Scientist: An arginine on a loop of our target, a DUF4365 domain-containing protein from Methylobacteriaceae, meets both chains of the starting antibody Fv.

The target sequence is: MISENWSSVSPQQIGQIAEYIARIEFAKQGFSIYIPEVDDRGVDLLIHRDDTGYVKVQVKSLRGTGYVFMRKKHFKPAPDLALCLIVFSGPSFEMFFIPSTRWLTPCGVFRDNDYPEGISAPEYGINLSRKI

The starting Fv is: VH: QVQLVQSGAEVKKPGSSVKVSCKASGYEFKGYFIHWVRQAPGQGLEWIGWILALINSTEYNEKFKGKATITADESTNTAYMELSSLRSEDTAVYYCARDDNDSNFAYWGQGTLVTVSS VL: DIQMTQSPSTLSASVGDRVTITCRSSQSIINPKGNNLLEWYQQKPGKAPKLLIYKGSNLQSGVPARFSGSGSGTEFTLTISSLQPDDFATYYCFQSYSTPYTFGQGTKVEVK

Computed backbone of the complex, before any changes:
Amino acid sequence: MISENWSSVSPQQIGQIAEYIARIEFAKQGFSIYIPEVDDRGVDLLIHRDDTGYVKVQVKSLRGTGYVFMRKKHFKPAPDLALCLIVFSGPSFEMFFIPSTRWLTPCGVFRDNDYPEGISAPEYGINLSRKI
Amino acid sequence: QVQLVQSGAEVKKPGSSVKVSCKASGYEFKGYFIHWVRQAPGQGLEWIGWILALINSTEYNEKFKGKATITADESTNTAYMELSSLRSEDTAVYYCARDDNDSNFAYWGQGTLVTVSS
Amino acid sequence: DIQMTQSPSTLSASVGDRVTITCRSSQSIINPKGNNLLEWYQQKPGKAPKLLIYKGSNLQSGVPARFSGSGSGTEFTLTISSLQPDDFATYYCFQSYSTPYTFGQGTKVEVK
């Protein structure tokens, strides 16, 4: 039994763990998984199965609640683009597959921010924090 | 028209349980937090917890852990709160409310009176 | 836990009066974005609470302009500039800065 000690895991390491989890979970569902050779478009993996087309996947993660975002430059809603969200609760996790087309109709937790005051680059987001 | 419609009043005996429903309409249910708040007779308001159906995530006021269980059914756009091991001090009106991220509780259910008596 | 303390507990007033209710938090409730995570609710007997003010000072849509919120950090004020018959009710402050989220004990505004 491997002991799970999350107190020593950095945010960067959590993100890397989330990518590994996504690969494992898609493999369990019978997807072929392709990893981009260079990280230049925000796409973490490409998945394919005989009954689906190819889907570009961006992986994001949270510990508990919080806000995750995808820069609009690299995340443009399309049928072949999805977000894979990994939500950690201590050593446990849940994985959510969210088509990018969800952001064609932003509402509630699904955010569409252009930041007209110029404080940040335009983004789509999921606000899973209650008013952080 | 955003609406939250709660189930009717309940009279329960000590030691039993009750499940209060909160049916949502007029919006995309799974993408909004639903909170539960109680008010004992003649008393103030007390926050119980919330659910976000999109990711099946909950958070509870520690005082109500083990007493309240909050769930949701996306197919019926309904949030539920179950109270277990009822005691007379659980007698209260229980409200559900929607959180819209820009303001806390702009939309409330009408409340459900739960009365616990021998 | 953050304690929210309202003052006064009961207030007797007449139509036309300026009414001031205070709310103190046991710690600062300003988030990193500089927003006060403080709301004011009105409740009448047998009815659900109604949101009046959010983020300390923002008037909720559909709420009369005679209501205003002020204050920051740990001390907040709800003001009714000219009390109307519809304003006799109980008022609650609420913090959503950290869990458990907490209400003040309430202030009943009643006819003098």
């Amino acid at each position: 039994m491997i002991s799970e000690n999350w107190s020593s895991v950095s945010p960067q390491q959590i993100g890397q763990i989330a990518e590994y989890i996504a690969r494992i979970e898609f493999a369990k569902q019978g997807f072929s998984i392709y990893i981009p050779e260079v990280d230049d478009r925000g796409v973490d993996l490409l998945i394919h199965r005989d009954d689906t087309g190819y889907v570009k996947v961006q992986v994001k993660s949270l510990r508990g609640t919080g806000y995750v975002f995808m820069r609009k430059k690299h995340f443009k809603p399309a049928p072949d683009l999805a977000l894979c969200l990994i939500v950690f609760s201590g050593p446990s996790f849940e994985m959510f597959f969210i088509p990018s087309t969800r952001w064609l109709t932003p509402c509630g937790v699904f955010r569409d921010n252009d930041y007209p005051e110029g404080i940040s680059a335009p983004e789509y987001g999921i606000n899973l924090s209650r008013k952080i | 028209q955003v609406q939250l419609v709660q189930s009717g009043a309940e009279v329960k005996k000590p030691g039993s349980s009750v499940k209060v429903s909160c049916k949502a309409s007029g919006y995309e249910f799974k993408g909004y937090f639903i909170h539960w708040v109680r008010q004992a007779p003649g008393q103030g308001l007390e926050w119980i917890g919330w659910i976000l159906a999109l990711i099946n995530s909950t958070e509870y006021n520690e005082k109500f852990k083990g007493k309240a269980t909050i769930t949701a059914d996306e197919s019926t756009n309904t949030a539920y709160m179950e109270l277990s091991s009822l005691r007379s001090e659980d007698t209260a009106v229980y409200y559900c409310a929607r959180d819209d991220n820009d303001s806390n509780f702009a939309y409330w259910g009408q409340g459900t009176l739960v009365t616990v008596s021998s | 836990d953050i304690q929210m303390t309202q003052s006064p507990s009961t207030l007797s007033a007449s139509v036309g009066d300026r009414v001031t209710i205070t709310c103190r938090s046991s710690q600062s409730i300003i988030n990193p974005k500089g927003n006060n995570l403080l709301e004011w609710y009105q409740q009448k007997p047998g009815k659900a609470p109604k949101l009046l003010i959010y983020k300390g000072s923002n008037l909720q849509s559909g709420v009369p302009a005679r209501f205003s919120g002020s204050g920051s950090g740990t001390e907040f004020t709800l003001t009714i500039s000219s009390l109307q018959p519809d304003d006799f009710a109980t008022y609650y402050c609420f913090q959503s800065y950290s869990t458990p989220y907490t209400f003040g004990q309430g202030t009943k505004v009643e006819v003098k």

What surrounds that arginine?

Colleague: The structures here are modeled, so read every effect on binding as a prediction, not a measurement. Numbering runs sequentially along each chain rather than by an antibody scheme. The arginine is target Arg130, which forms a salt bridge with VH Asp99, hydrogen-bonds to VH His35 and Asn104, and rests against VL Tyr101. Elsewhere, CDR-H1 follows the target loop from Cys107 to Val109, and CDR-H2 covers a hydrophobic patch.

Scientist: Would swapping this parent for the VL N31H variant improve our hit?

Colleague: No, it is predicted to be a lateral change. VL Asn31, in CDR-L1, only grazes target Lys131 and Ile132, while histidine settles against Ile132. The ring offers more surface, but apparently too little to matter, so the parent stays.

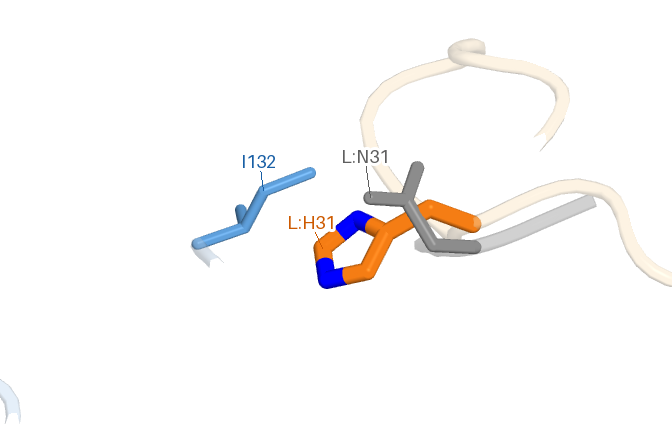
VL N31H near target Ile132, with the old binder laid onto the new pose, the old side chain gray, the new one orange and the target residue blue. In every panel, a dashed line is a polar contact in that particular model; the text follows the consensus of the predictions, so the two can differ.

Scientist: If we swap in VH Y32S, does the binder hold on any differently?

Colleague: Yes, it loses some hold in the prediction. VH Tyr32, in CDR-H1, lies against target Gly108 and hydrogen-bonds to its backbone. The serine variant has no reliable pose, so its contacts are unknown. My inference is that serine is too small to cover the backbone that a glycine leaves exposed.

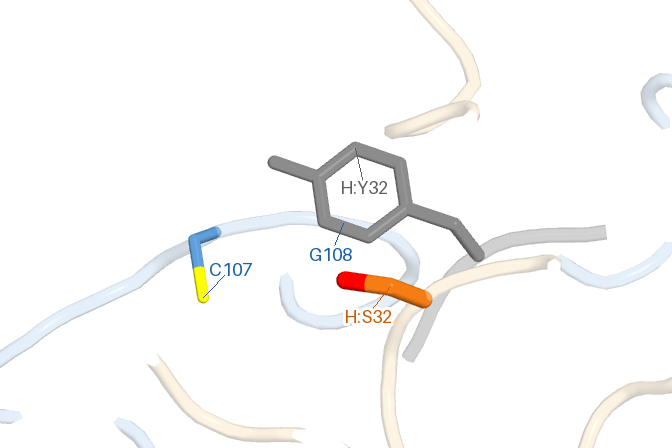
VH Y32S beside target Cys107 and Gly108.

Scientist: With VL S96H, is binding tightened or loosened?

Colleague: Seemingly neither, as modeled. VL Ser96, in CDR-L3, brushes target Arg130 and Lys131. Histidine brushes only Arg130, and VL Leu37 loses its contact with target Lys131. The larger side chain finds no substantial partner and is not kept.

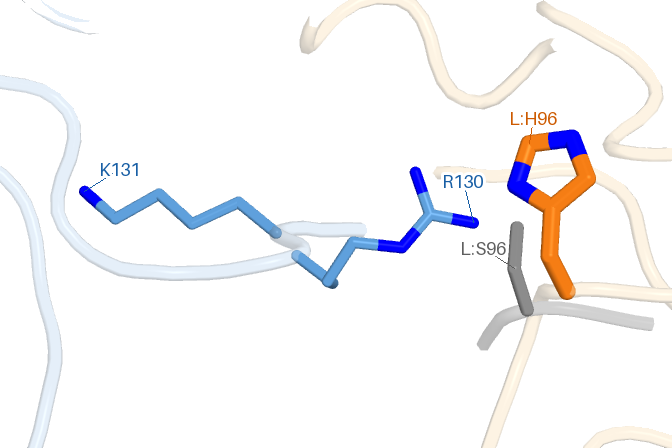
VL S96H with target Arg130 and Lys131.

Scientist: Does binding survive VH D99Y intact?

Colleague: No, predicted binding weakens. VH Asp99, in CDR-H3, sits against target Arg130 and pairs with its positive charge. Tyrosine removes the negative charge and adds bulk. Either could be responsible, since the variant cannot be placed with confidence.

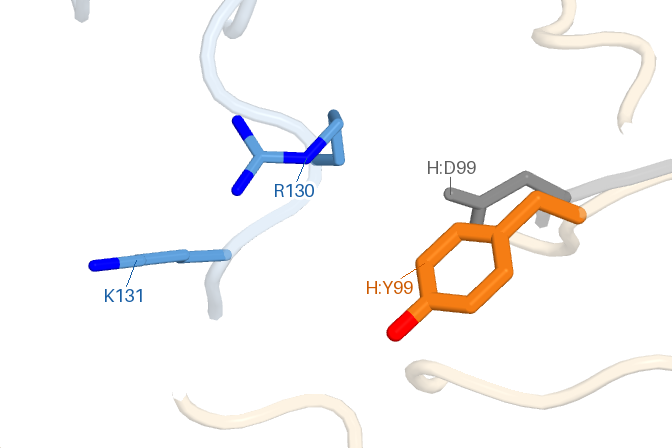
VH D99Y with target Arg130 and Lys131.

Scientist: Would VH D99L make the binder better?

Colleague: Probably not; the prediction looks worse, and again the pose is uncertain. Leucine is much nearer to aspartate in size but cannot form the salt bridge to target Arg130. That suggests tyrosine's bulk is not the whole problem, and that this spot prefers a polar, probably acidic, partner.

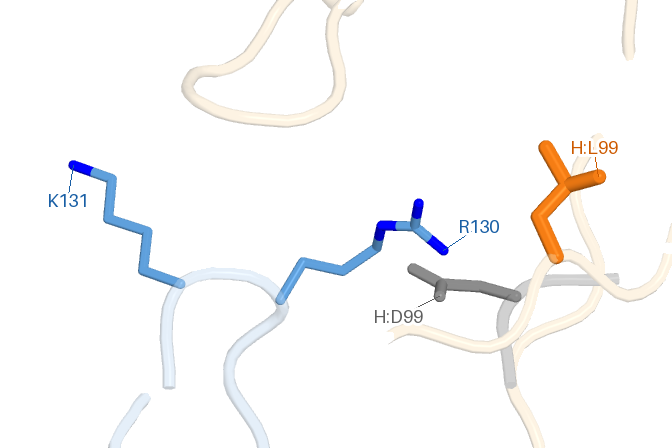
VH D99L with target Arg130 and Lys131.

Scientist: Would you expect VL N31Y to loosen the binder's hold?

Colleague: No, the expected hold is unchanged. Tyrosine leans on target Lys131, which the asparagine only skims, but VL Leu37 gives up its own contact with that lysine. This may simply trade one contact for another. The starting design remains the parent.

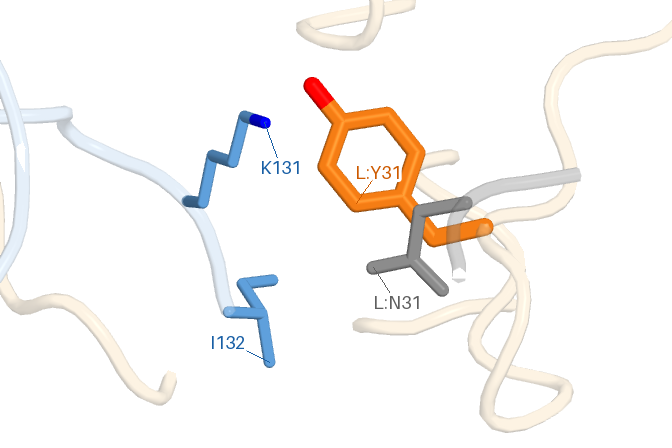
VL N31Y near target Lys131 and Ile132.

Scientist: Would trading the parent for the VH H35Q variant improve our hit?

Colleague: Yes, it is a predicted improvement, and it becomes the parent. Curiously, VH His35 in CDR-H1 presses against target Arg130 and hydrogen-bonds to it, whereas glutamine hardly reaches it. The gains appear elsewhere: VH Leu52 meets target Leu128, VH Asn101 hydrogen-bonds to target Arg111, and the VH Ser103 backbone bonds to target Arg130. VL Leu37 loses target Lys131. Perhaps replacing a rigid ring with a flexible amide lets the neighboring loops settle better.

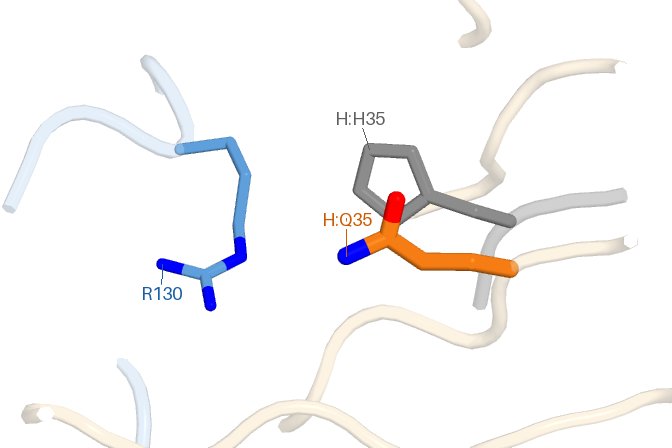
VH H35Q beside target Arg130.

Scientist: If we put VH D99Y into this new parent, does it hold on any differently?

Colleague: Yes, its predicted hold is far weaker. The parent's aspartate still forms the salt bridge with target Arg130, and the tyrosine variant has no trustworthy pose. Possibly the acid matters more once VH His35 is gone, though that is only an inference.

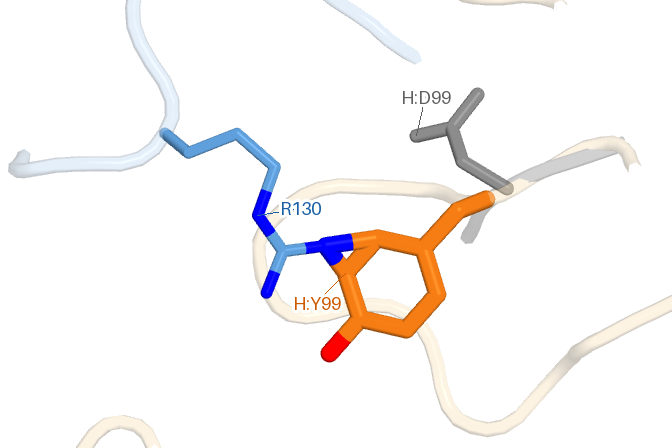
VH D99Y beside target Arg130.

Scientist: Does VH I55T tighten binding or loosen it?

Colleague: Neither, by the look of the prediction. VH Ile55, in CDR-H2, nestles against target Phe96 and Leu128, and threonine does the same. It is also branched and retains a methyl group, which may be enough for this part of the hydrophobic patch. Isoleucine stays.

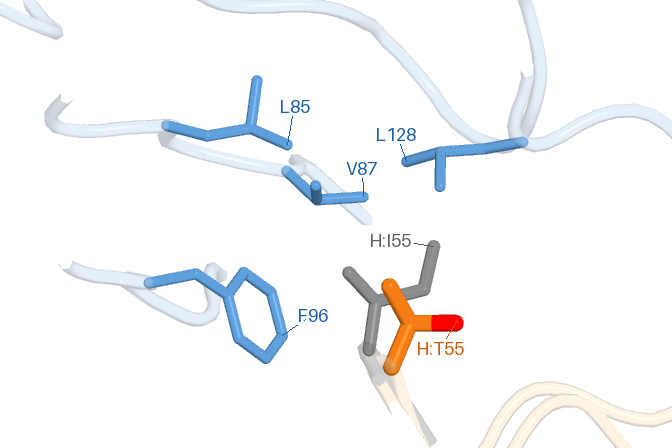
VH I55T with target Leu85, Val87, Phe96 and Leu128.

Scientist: Does binding come through VH G31A intact?

Colleague: Yes, and it is predicted to improve. VH Gly31, in CDR-H1, makes a backbone-to-backbone hydrogen bond with target Val109. Alanine preserves that bond and brings a methyl group against target Phe110. The likely benefit is extra nonpolar contact without disturbing the backbone pairing. This substitution joins VH H35Q in the parent.

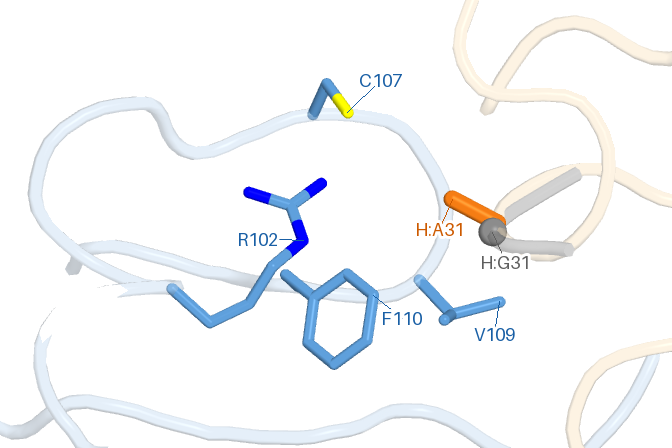
VH G31A with target Arg102, Cys107, Val109 and Phe110.

Scientist: Would VH Y32W make a better binder?

Colleague: Probably not; predicted binding looks unchanged. In this parent, VH Tyr32 covers target Cys107 and Gly108 and bonds to the Gly108 backbone. Tryptophan covers the same residues without the hydrogen bond. VH Phe33 also loses target Ser129, and VL Tyr101 loses target Arg130. Since the outcome holds anyway, a broad ring may matter more here than the bond. The parent keeps tyrosine.

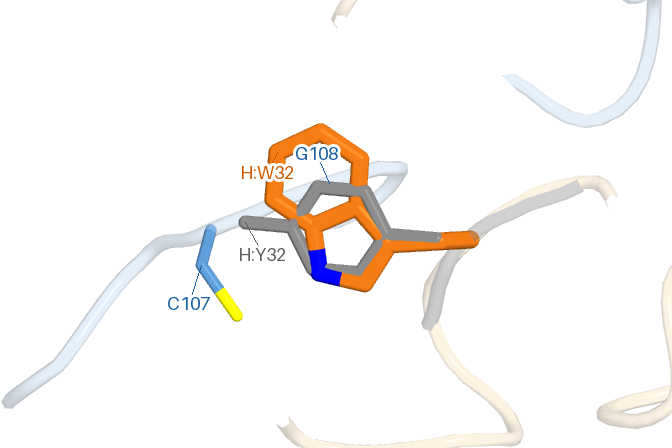
VH Y32W beside target Cys107 and Gly108.

Scientist: Would you expect VH S103T to loosen the hold?

Colleague: No, the computed hold is about the same. In the current parent, VH Ser103 of CDR-H3 makes only glancing contact with target Arg130 and Ile132. Threonine hydrogen-bonds to Arg130 through its backbone, but serine can do that too, as the VH H35Q variant shows. The added methyl seems to offer little and is not carried forward.

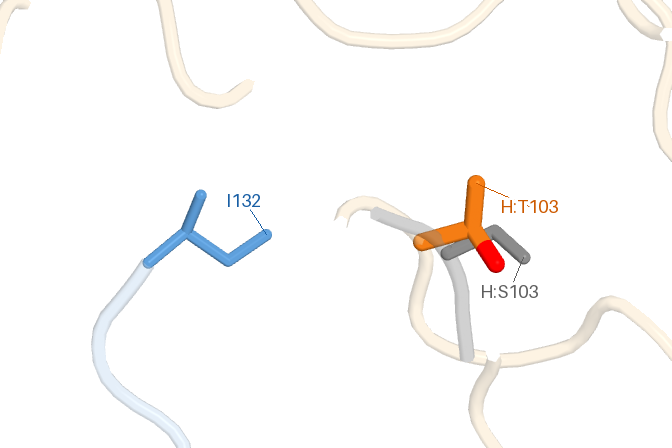
VH S103T near target Ile132.

Scientist: Would replacing the parent with the VL S96G variant improve our hit?

Colleague: No, the prediction is a sideways move. VL Ser96 now just skims target Ile132, and glycine has no consistent target contact. With histidine also neutral here, this position appears to contribute little. The parent is unchanged.

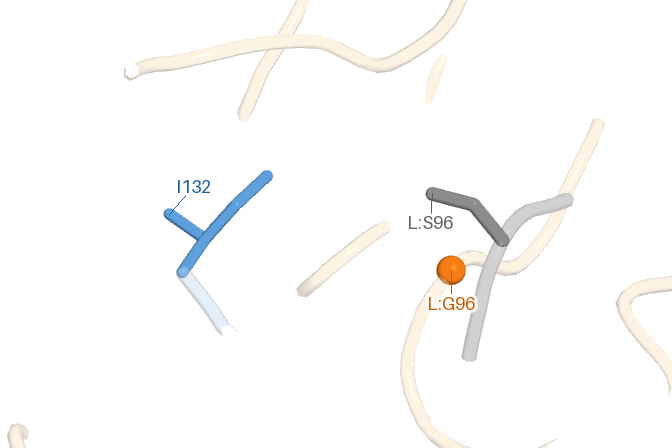
VL S96G near target Ile132.

Scientist: If we swap in VH K30D, does the binder grip the target any differently?

Colleague: Yes, it is predicted to hold on better. VH Lys30, in CDR-H1, has no lasting contact with the target, whereas aspartate forms a salt bridge with Arg102 on a target helix. VH Glu28 already pairs with that arginine, and reversing a nearby positive charge plausibly improves the electrostatic match. Meanwhile VH Leu54 gains contact with target Ile126, and VH Asn101 lets go of target Arg111. This variant becomes the parent.

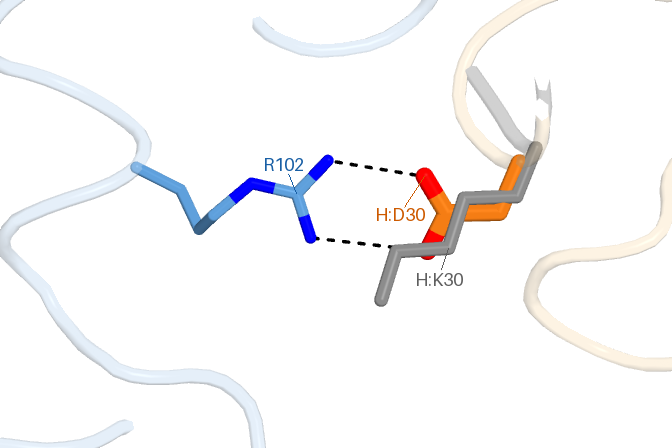
VH K30D beside target Arg102.

Scientist: With VH N101D, is binding tighter or looser?

Colleague: Seemingly neither, in the model. VH Asn101, in CDR-H3, touches target Gly108 and hydrogen-bonds to its backbone. Aspartate instead forms a salt bridge with target Arg111, while VH Leu52 loses target Leu128. The new charge pair may only repay what is given up, so asparagine stays.

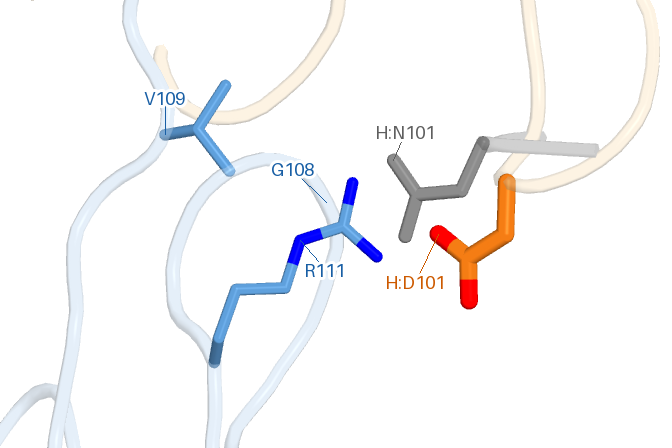
VH N101D with target Gly108, Val109 and Arg111.

Scientist: Does binding survive VL Y97F?

Colleague: Yes, it is predicted to remain intact, with no gain. Neither ring at this CDR-L3 position engages the target steadily, so the hydroxyl seems dispensable. VH Asn101 regains its bond to target Arg111 and VH Leu52 loses target Leu128, shifts that the local contacts do not explain. The parent stands.

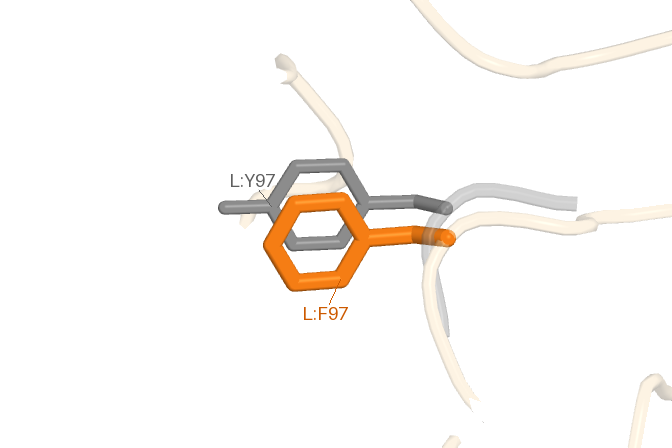
VL Y97F, with no target residue close enough to be drawn.

Scientist: Would VH Y32V make the binder better?

Colleague: Probably not; its modeled binding looks worse. Valine scarcely reaches target Gly108, giving up tyrosine's coverage of Cys107 and Gly108 and the backbone bond. VH Phe33, VH Leu52 and VL Leu37 also lose target Ser129, Leu128 and Ile132, respectively. With serine worse and tryptophan tolerated, I infer that this position needs a large aromatic face, and that being hydrophobic is not enough.

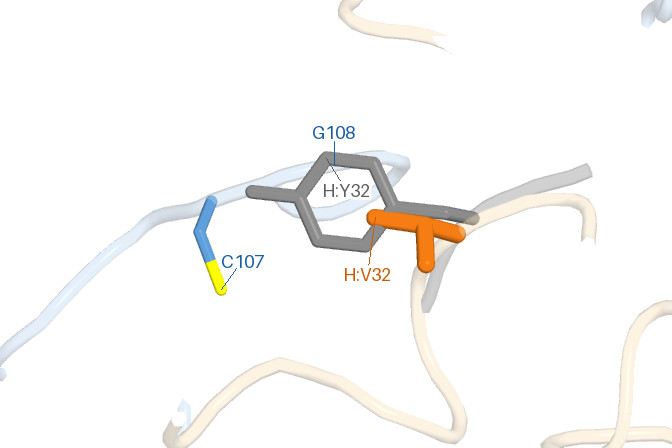
VH Y32V beside target Cys107 and Gly108.

Scientist: Which design comes out best overall?

Colleague: The one carrying VH H35Q, G31A and K30D, with VL unchanged. It is predicted to bind far better than the starting design, and its interface is modeled with confidence.

Its sequence is: VH: QVQLVQSGAEVKKPGSSVKVSCKASGYEFDAYFIQWVRQAPGQGLEWIGWILALINSTEYNEKFKGKATITADESTNTAYMELSSLRSEDTAVYYCARDDNDSNFAYWGQGTLVTVSS VL: DIQMTQSPSTLSASVGDRVTITCRSSQSIINPKGNNLLEWYQQKPGKAPKLLIYKGSNLQSGVPARFSGSGSGTEFTLTISSLQPDDFATYYCFQSYSTPYTFGQGTKVEVK

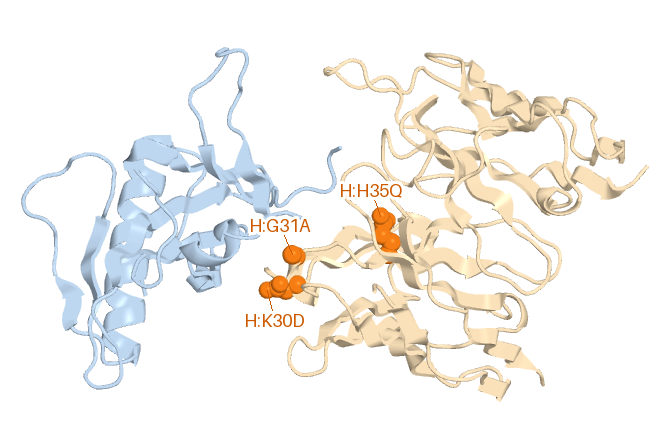
The whole final complex, with the target pale blue, the binder pale orange and the side chains from VH K30D, G31A and H35Q as orange spheres.

Scientist: So what does this target want from a binder?

Colleague: The predictions favor an interface carried mainly by VH. In CDR-H1, they favor acids at VH 28 and 30 facing target Arg102, an alanine at VH 31 that reaches target Phe110 while pairing with the Val109 backbone, and a large aromatic at VH 32 over target Cys107 and Gly108. In CDR-H2, nonpolar side chains at VH 52, 54 and 55 cover target Phe96, Val109, Phe110, Ile126 and Leu128, with threonine tolerated at VH 55. The roles of VH 28, 52 and 54 rest on modeled contacts alone.

Around target Arg130, the predictions favor glutamine over histidine at VH 35 and aspartate at VH 99, although the final model shows that aspartate in contact without a salt bridge. VH Phe33, VH Trp50 and VL Tyr101 flank the arginine, while VH Asn104 and the VH Ser103 backbone hydrogen-bond to it.

They give little reason to pursue the substitutions tried at VL 31, 96 and 97 or VH 101 and 103, where even a new contact brings no predicted gain. Above all, they argue against shrinking the aromatic at VH 32 or replacing the acid at VH 99 with a hydrophobic or bulky side chain.